Target, a transcriptional regulator (possibly one domain of a longer protein): MIMNSTQLRPHAAPFRSRAARLVLGSASRFGRPDGAWWPRTRDLARELGELADVIDPLWGRLTHVAVNPRHWQPLPHGLVVVNGYEVAVDRFTEVLNPHRILLQSYTAGRWDLLVVPPPTSASSAARLMAAVA
Starting binder, an 89-residue minibinder: MSLKKLEELKELLKERLQEKADSGDTEEAKEEIKELAKKYGLSARLVQLFGEEDDEDDNGNDIKKVYVVIFSDKNGKELYRDVIEVYKN

A model of the two together, with the target as the first chain:
């Protein structure tokens, strides 16, 4: 079995053990996100780096993200550098649920994640993430 | 299966996870809950949501790891899910 899981990237951040706080749903349901993500800050580039450490082995390298710009500082402007490579950033112009991020990679389709706001308490974040799992 | 019984099973799992908090081996705890659930005619799935951070619950207690447990019947119908918070010693 090839290494997987949130903490098993061989050489990324060998002296930092912080993994993205991410849960993926086990089954697709109409209108439900594919998972939930609880970033630690509003810095998109930093937080996508941690997310990509988990996602890239599973889904291939991220190439595009679509975000609600109100959730992120500094305001993203078309491109973000993630772990040394460039990811295209789109802004939602019409958003049914503003707490979402859409991800796209080379080898797989697109995923829609619920974004739990960083200042959410751990107990509240746990409940939101558990509902998506 | 009654909701009360499912809650009792979740509390047993929480106790086992709390006992293993320092070892950090969720695969062992996962297998134990699957065997216990099987005795009640259930399947169980345990998923870690986050942990090993300076996270606190609403009362300021230090959280070590947080999981969701999901119990399903033998046909795969979900019966129960709940959060399990495991605390630092």
């Amino acid at each position: 079995m090839i290494m997987n899981s949130t903490q098993l990237r061989p050489h990324a951040a060998p002296f930092r053990s912080r993994a993205a706080r991410l849960v993926l749903g086990s089954a697709s349901r109409f209108g439900r996100p594919d998972g939930a993500w609880w970033p630690r800050t509003r810095d998109l580039a930093r937080e996508l780096g941690e997310l990509a450490d988990v996602i890239d082995p599973l889904w291939g390298r991220l190439t595009h993200v679509a975000v609600n710009p109100r959730h992120w500082q500094p305001l993203p402007h078309g491109l973000v550098v993630v772990n040394g490579y460039e990811v295209a950033v789109d802004r939602f112009t019409e958003v049914l649920n503003p707490h979402r991020i859409l991800l796209q990679s080379y080898t797989a389709g697109r995923w829609d994640l619920l974004v739990v706001p960083p200042p959410t308490s751990a107990s509240s974040a746990a409940r939101l993430m558990a509902a998506v799992a | 299966m009654s909701l009360k019984k499912l809650e009792e099973l979740k509390e047993l799992l929480k106790e086992r996870l709390q006992e293993k908090a320092d070892s950090g081996d969720t695969e062992e705890a996962k297998e134990e809950i699957k065997e216990l659930a099987k005795k009640y005619g259930l399947s169980a799935r345990l998923v870690q949501l986050f942990g090993e951070e300076d996270d606190e619950d609403d009362n300021g207690n230090d959280i070590k790891k947080v999981y969701v447990v999901i119990f399903s019947d033998k046909n795969g119908k979900e019966l129960y899910r709940d959060v399990i918070e495991v605390y630092k010693n």

The site on the target is built mainly from its C-terminal helix, where Ala122, Ala126, Met129 and Ala130 offer a small, greasy surface. Beside it lie the strand residues Arg21, Val23 and Trp38, and the chain ends in a loop at Ala133. Ser121 and Ser123 add polar groups at the start of the helix, and several arginines put positive charge around the site.

The starting binder meets this surface with three strands and an acidic loop. On the first strand, its Leu49 packs against the target's Val23, Ala126, Met129 and Ala130, while its Phe50 covers Arg21, Trp38, Ala122, Ala126 and Met129. Val68 on the second strand rests on Ala130, and Val83 on the third rests on Ala126. Around this greasy center sit polar contacts: the binder's Arg81 and Glu85 on the third strand, and Glu53, Asp55 and Asp58 in the loop, which face target arginines and serines.

The structures here are computed, and every effect on binding described below comes from a prediction model, not from a laboratory experiment.

## Mutant R81Y

Arg81 sits on the binder's third strand. Its side chain hydrogen-bonds to the target's backbone at Ala130 and Ala133, near the end of the helix. R81Y replaces this long, charged side chain with an aromatic ring carrying a single hydroxyl.

With R81Y in place, the binder appears to underperform the incumbent by a wide margin, so the starting design stays the incumbent. The model does not settle on a trustworthy placement for the mutant, so no new contacts can be read. A likely reason is that tyrosine cannot replace the charge and the hydrogen bonds of arginine here.

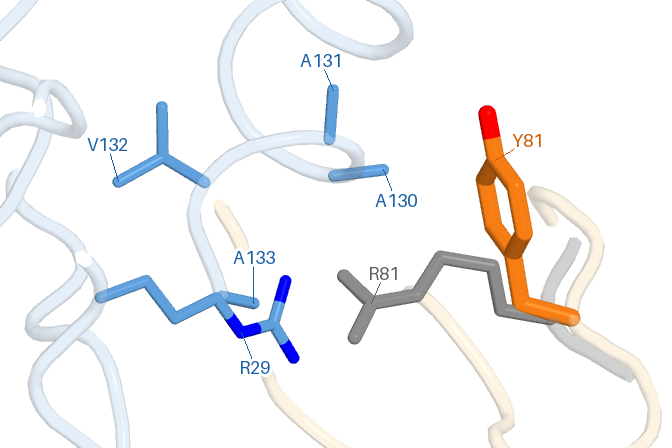
Close-up of R81Y laid onto the earlier design's pose, with the old side chain gray, the new one orange, and the target's Arg29, Ala130, Ala131, Val132 and Ala133 blue. Each close-up shows one of several predicted models, with close polar atoms joined by dashes; the text goes by what most predictions agree on, which may be fewer bonds.

## Mutant D57I

Asp57 lies in the binder's acidic loop and makes only a light contact with the target's Ser123. D57I swaps a small, negatively charged side chain for a branched, greasy one.

As a variant of the incumbent, D57I is predicted to be a far weaker binder of the target, and it is not carried forward. Again the predicted placement is too uncertain to yield contacts. The light contact that is lost seems too small to explain so large a drop. One possibility is that a greasy side chain is poorly suited to a polar loop facing a serine.

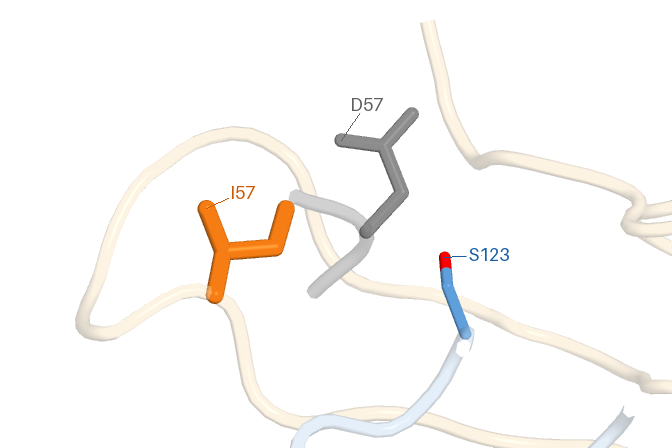
Close-up of D57I laid onto the earlier design's pose, with the target's Ser123.

## Mutant V83H

Val83 is on the binder's third strand, where it packs against the target's Ala126 in the middle of the helix. V83H puts a larger, polar ring in place of this compact, greasy side chain.

The thing to know about V83H is that it is predicted to weaken the interaction with the target severely. The incumbent is unchanged. No reliable binding arrangement emerges for the histidine version. The probable problem is polarity: valine suits an alanine surface, and histidine is a poorer match for it.

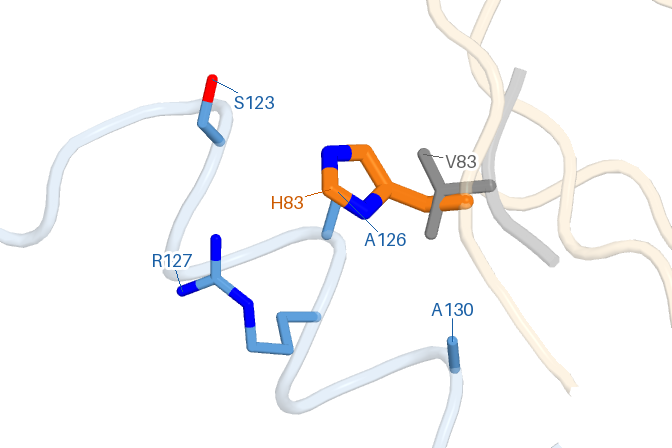
Close-up of V83H, with the target's Ser123, Ala126, Arg127 and Ala130.

## Mutant R81G

This mutation returns to Arg81, whose side chain hydrogen-bonds to the target's backbone at Ala130 and Ala133. R81G removes that side chain altogether.

With R81G in place, the binder appears to fall far short of the incumbent, which remains the starting design. The model now docks the binder differently, and Gly81 pairs backbone to backbone with the target's Pro119 and Ser121. Glycine has no side chain with which to make arginine's hydrogen bonds, which probably contributes to the loss.

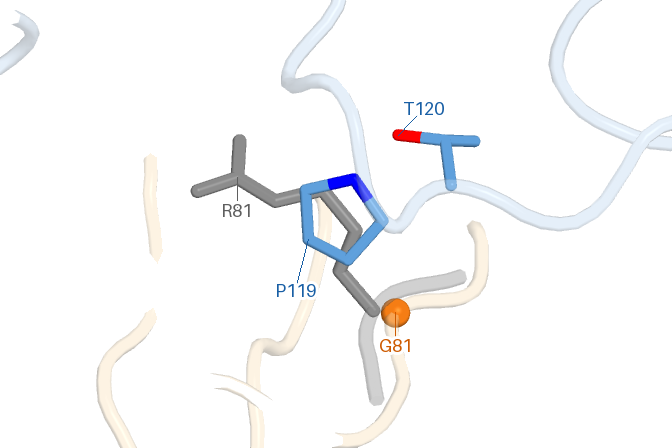
Close-up of R81G, with the old binder laid onto the new pose and the target's Pro119 and Thr120 drawn.

## Mutant R81Q

Arg81 is changed once more, from the same starting contacts with the backbone of the target's Ala130 and Ala133. R81Q keeps a polar side chain that can form hydrogen bonds, but it is shorter than arginine and has no charge.

As a variant of the incumbent, R81Q is predicted to be a much weaker binder of the target, and the incumbent holds. The placement is once more too uncertain to read contacts from. Polarity alone therefore seems not to be enough at this position. Arginine's greater length, its charge, or both may matter.

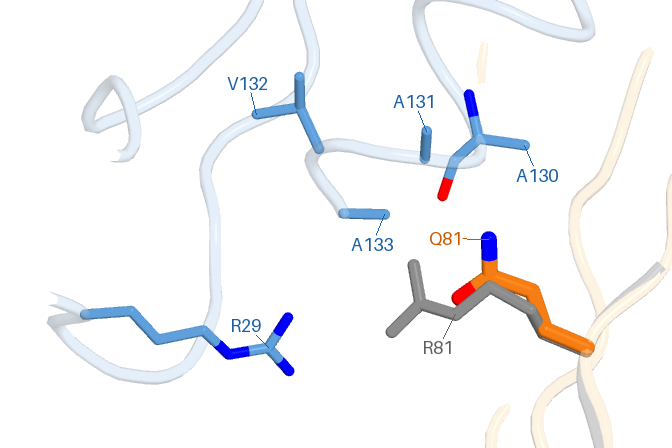
Close-up of R81Q laid onto the earlier design's pose, with the target's Arg29, Ala130, Ala131, Val132 and Ala133.

## Mutant Q48Y

Gln48 is on the binder's first strand, directly before Leu49 and Phe50. It has no lasting contact with the target. Q48Y exchanges its polar amide for a larger aromatic side chain.

The thing to know about Q48Y is that it is predicted to strengthen the interaction with the target. The gain is plain, and the mutant becomes the new incumbent. Yet Tyr48 shows no lasting contact with the target either, so the contacts do not explain the improvement.

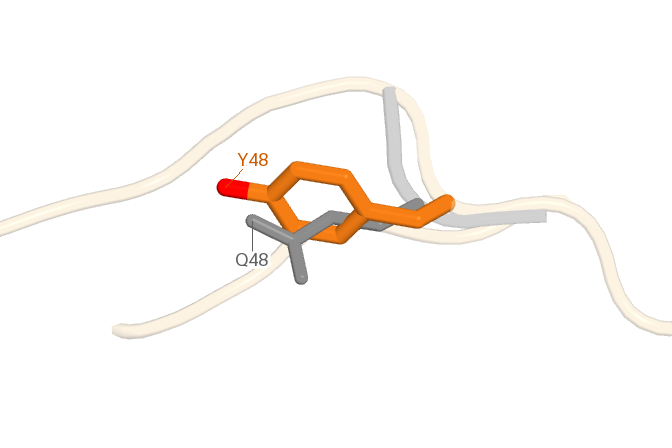
Close-up of Q48Y, with no target residue close enough to be drawn.

## Mutant K65E

Lys65 is on the binder's second strand, at the edge of the interface, and has no steady contact with the target. K65E, made on the background that carries Tyr48, reverses its charge from positive to negative.

With K65E in place, the binder appears to outbind the incumbent by a clear margin, and it takes over as the incumbent. Glu65 forms no steady contact of its own. The target's positively charged Arg9 is in the neighborhood, so removing a like charge may help, though the contacts do not prove it.

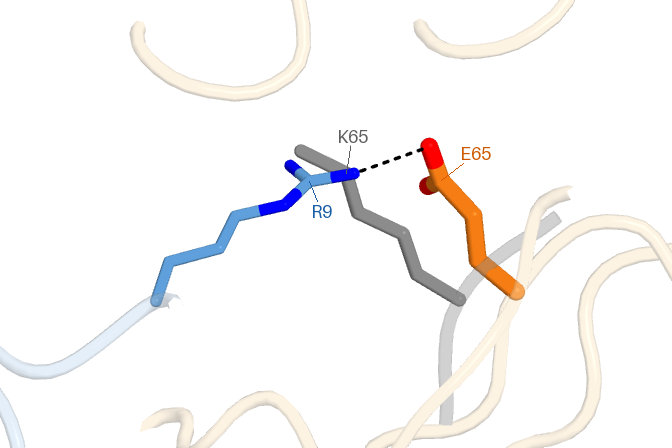
Close-up of K65E, with the target's Arg9.

## Mutant R45Y

Arg45 is near the start of the binder's first strand and only grazes the target's Ser26 and Ala133. R45Y trades its flexible, charged side chain for a rigid aromatic one.

As a variant of the incumbent, R45Y is predicted to be a weaker binder of the target, and it is set aside. The slight contacts with Ser26 and Ala133 disappear, and Tyr45 gains no steady ones. Since so little was there to lose, the contacts explain the result only in part. The ring may simply be an awkward fit.

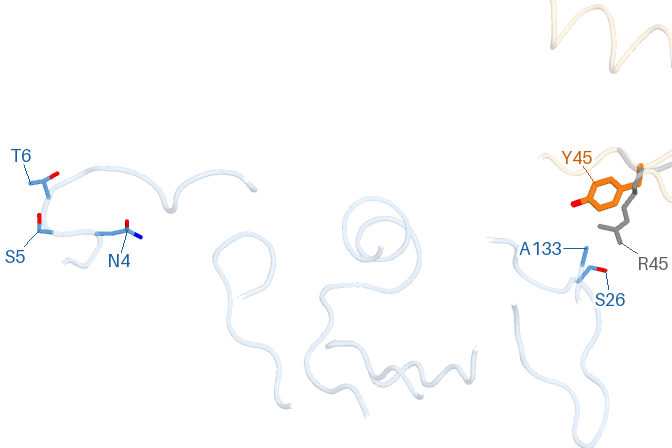
Close-up of R45Y, with the target's Asn4, Ser5, Thr6, Ser26 and Ala133.

## Mutant I63Y

Ile63 is in a binder loop just before the second strand, where it lightly touches the target's Ala122. I63Y replaces a greasy, branched side chain with a bulkier aromatic one that carries a hydroxyl.

The thing to know about I63Y is that it is predicted to weaken the interaction with the target by a large amount. The incumbent keeps its place. The binder shifts on the target, Tyr63 has no steady contact, and the binder's Asp55 loses its packing against Ala122. The added bulk may disturb the loop, which would fit a loss larger than the original light contact suggests.

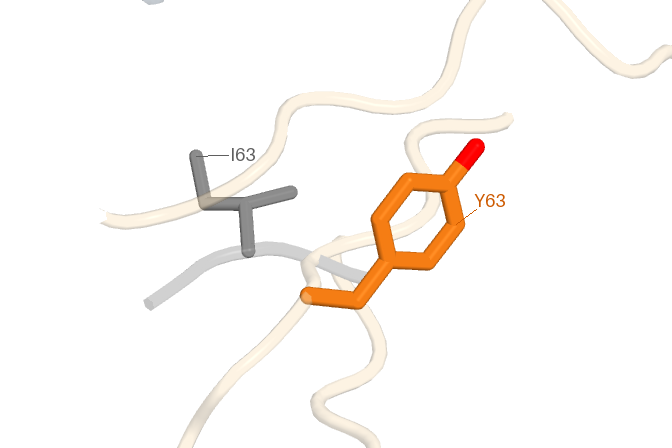
Close-up of I63Y, with the old binder laid onto the new pose and no target residue close enough to be drawn.

## Mutant D58L

Asp58 belongs to the binder's acidic loop. In the incumbent it makes slight contact with the target's Ser121 and Ser123. D58L replaces its negative charge with a greasy side chain.

With D58L in place, the binder appears to do far worse than the incumbent, which is retained. The pose moves, Leu58 finds no steady partner, and Asp55 again loses its contact with the target's Ala122. Leucine cannot hydrogen-bond to the serines through its side chain, which may be part of the reason.

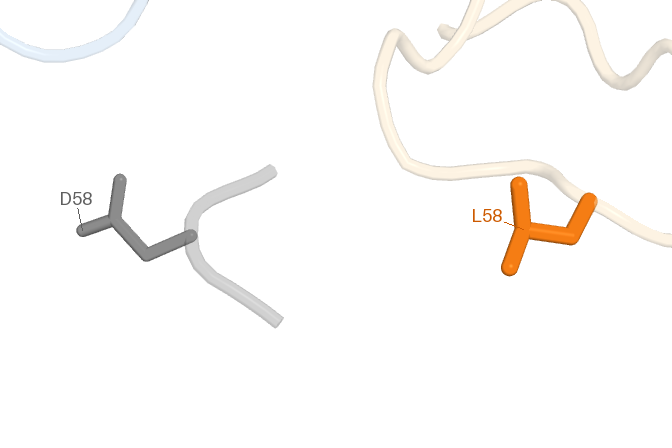
Close-up of D58L, with the old binder laid onto the new pose and no target residue close enough to be drawn.

## Mutant E85M

Glu85 lies toward the end of the binder's third strand. In the incumbent it makes only marginal contact with the target's Ser123. E85M substitutes a side chain of similar length that is greasy and uncharged.

As a variant of the incumbent, E85M is predicted to be an about equally effective binder of the target, so the incumbent is kept. Met85 packs against the target's Ala122. Elsewhere, the binder's Glu52 gains packing against Ala19 and its Asp58 a hydrogen bond to Ser123, while Asp55 gives up its contact with Ala122. Methionine's greasy contact may make up for the loss of glutamate's polar one.

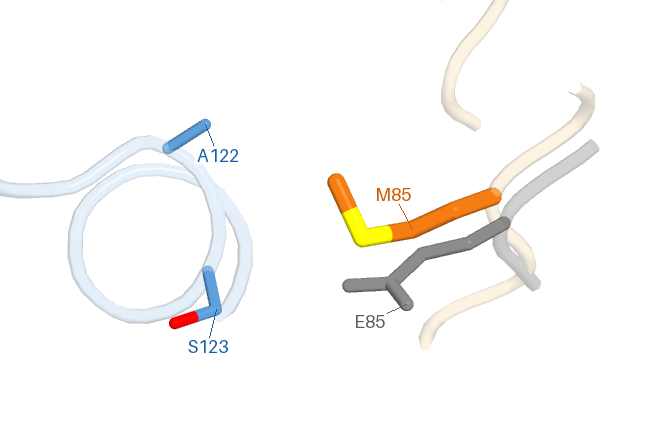
Close-up of E85M, with the target's Ala122 and Ser123.

## Mutant R81F

The mutation is again at Arg81, which in the incumbent still hydrogen-bonds through its side chain to the target's backbone at Ala130 and Ala133. R81F installs a purely greasy aromatic ring.

The thing to know about R81F is that it is predicted to weaken the interaction with the target drastically. The incumbent stands. The binder docks in a different pose, with Phe81 against the target's His99, Pro117 and Leu128. Phenylalanine's side chain has neither charge nor hydrogen-bonding groups, so it cannot do arginine's job at the original site.

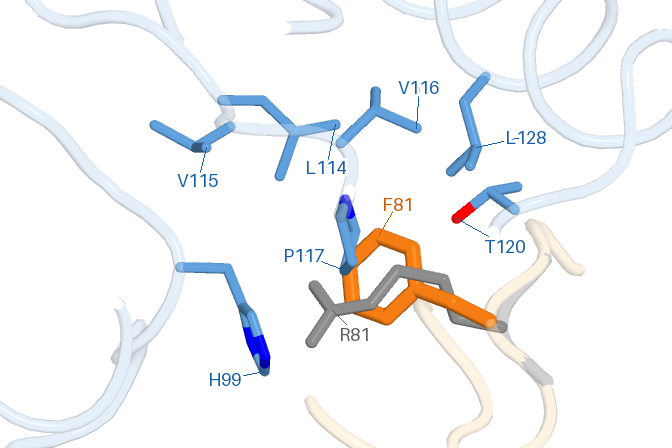
Close-up of R81F, with the old binder laid onto the new pose and the target's His99, Leu114, Val115, Val116, Pro117, Thr120 and Leu128 drawn.

## Mutant E85A

Glu85 of the incumbent, with its faint contact to the target's Ser123, is the site of this mutation too. E85A cuts the side chain down to a single methyl group.

With E85A in place, the binder appears to underperform the incumbent, and the mutation is dropped. Ala85 has no steady contact. The binder's Asp58 gains hydrogen bonds to both the backbone and the side chain of Ser123, but Asp55 loses its packing against Ala122. Alanine is probably too short to make a useful contact from this position, and the new hydrogen bonds do not appear to compensate.

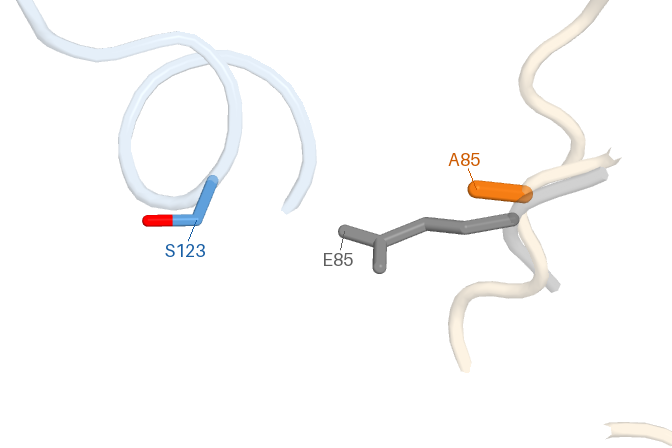
Close-up of E85A, with the target's Ser123.

## Mutant E65Y

Glu65, on the binder's second strand, has no steady contact with the target in the incumbent. E65Y replaces its negative charge with a large aromatic side chain.

As a variant of the incumbent, E65Y is predicted to be a roughly equal binder of the target, and it does not displace the incumbent. The pose shifts a little, Tyr65 brushes the target's Pro10, and the binder's Tyr48 packs against Asn4. A negative charge therefore seems not to be essential here. Glutamate and tyrosine both avoid placing lysine's positive charge near Arg9.

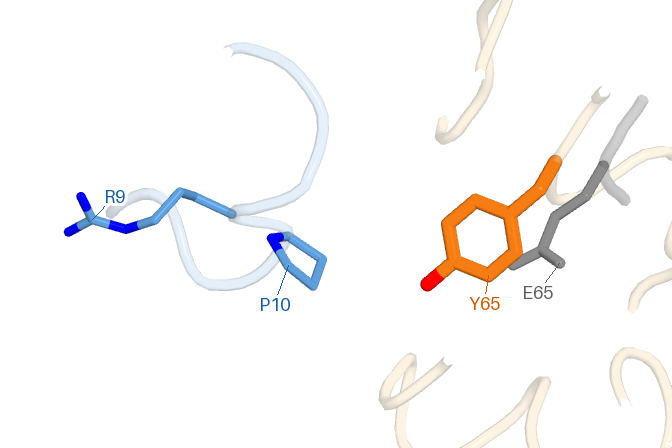
Close-up of E65Y, with the target's Arg9 and Pro10.

## Mutant R45L

Arg45 still only skims the target's Ser26 and Ala133 from the binder's first strand. R45L replaces it with a shorter, greasy side chain.

The thing to know about R45L is that it is predicted to leave the interaction with the target about as it was. The incumbent is retained. Leu45 makes no steady contact, so the slight touches of Arg45 appear dispensable. Together with R45Y, this suggests that the loss of charge is not the main concern at this position, and that an aromatic ring may be.

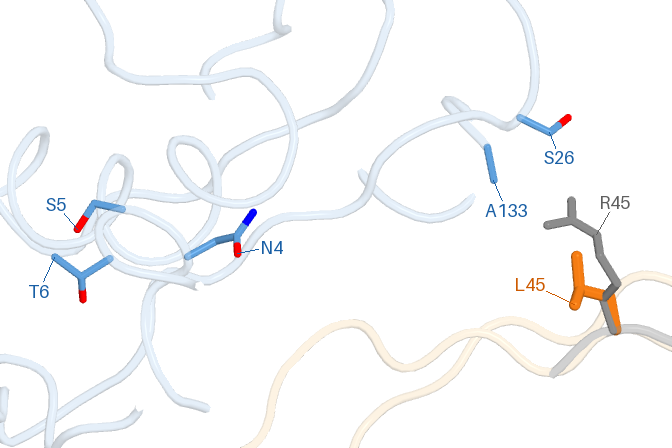
Close-up of R45L, with the target's Asn4, Ser5, Thr6, Ser26 and Ala133.

## Mutant V68A

Val68 is on the binder's second strand and packs against the target's Ala130. V68A keeps the greasy character but makes the side chain smaller.

With V68A in place, the binder is predicted to underperform the incumbent, which is kept. Ala68 still packs against Ala130, but the pose shifts. The binder's Val47 gains a contact with Ala133, and Asp55 loses the one with Ala122. The smaller side chain probably covers less greasy surface.

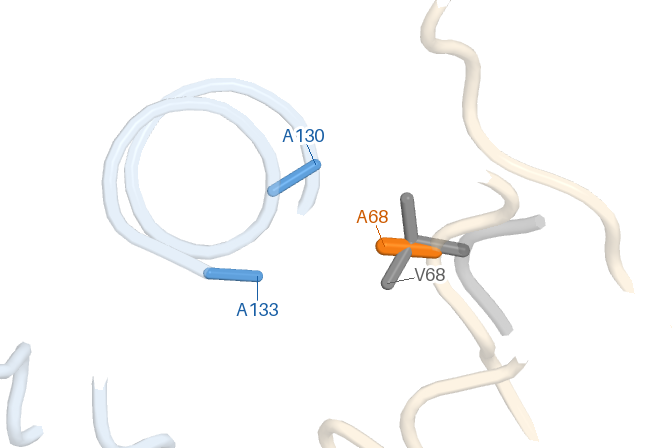
Close-up of V68A, with the target's Ala130 and Ala133.

## The best design and what the site wants

The best design is the starting binder with Q48Y + K65E, and it is predicted to bind far better than the start: MSLKKLEELKELLKERLQEKADSGDTEEAKEEIKELAKKYGLSARLVYLFGEEDDEDDNGNDIKEVYVVIFSDKNGKELYRDVIEVYKN

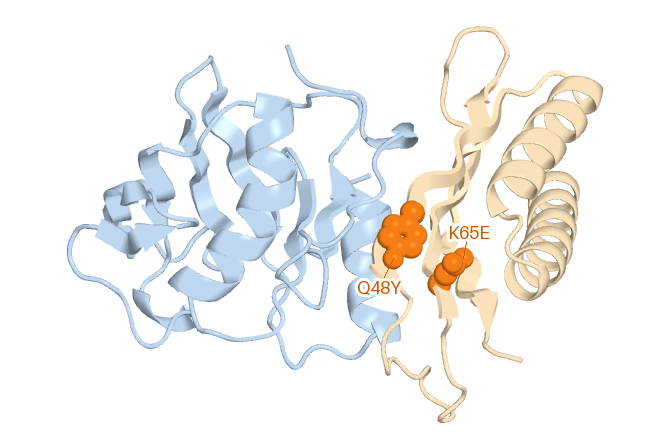
The whole final complex, with the target pale blue, the binder pale orange, and the side chains that differ from the start shown as orange spheres.

In this design's modelled interface, Tyr48 packs against the target's Pro10, a contact that was not steady when Q48Y was first made. Each of the two mutations is predicted to help at the step where it is added.

The predictions favor a greasy center against the target's helix. The binder's Leu49 and Phe50 make the broadest contacts there, though neither was varied, so their importance is inferred from contacts alone. Val68 and Val83 support them: trimming the first to alanine costs some predicted binding, and making the second a histidine costs a great deal.

At position 81, the predictions favor arginine, which reaches the target's backbone at Ala130 and Ala133. Tyrosine, glycine, glutamine and phenylalanine all fare far worse, so neither polarity nor bulk alone looks sufficient.

In the loop, the predictions favor keeping Asp57, Asp58 and Ile63. Greasy replacements for the two aspartates and a tyrosine for the isoleucine are all expected to be costly, even though the original contacts are slight. Only one replacement was tried at each, so the exact requirement remains open.

The rim is more tolerant. Position 85 accepts glutamate or methionine but seems to suffer with alanine. Position 45 accepts arginine or leucine, with tyrosine expected to be worse. At position 65, glutamate and tyrosine look equally good, while lysine, near the target's Arg9, is best avoided. Tyrosine is favored over glutamine at position 48.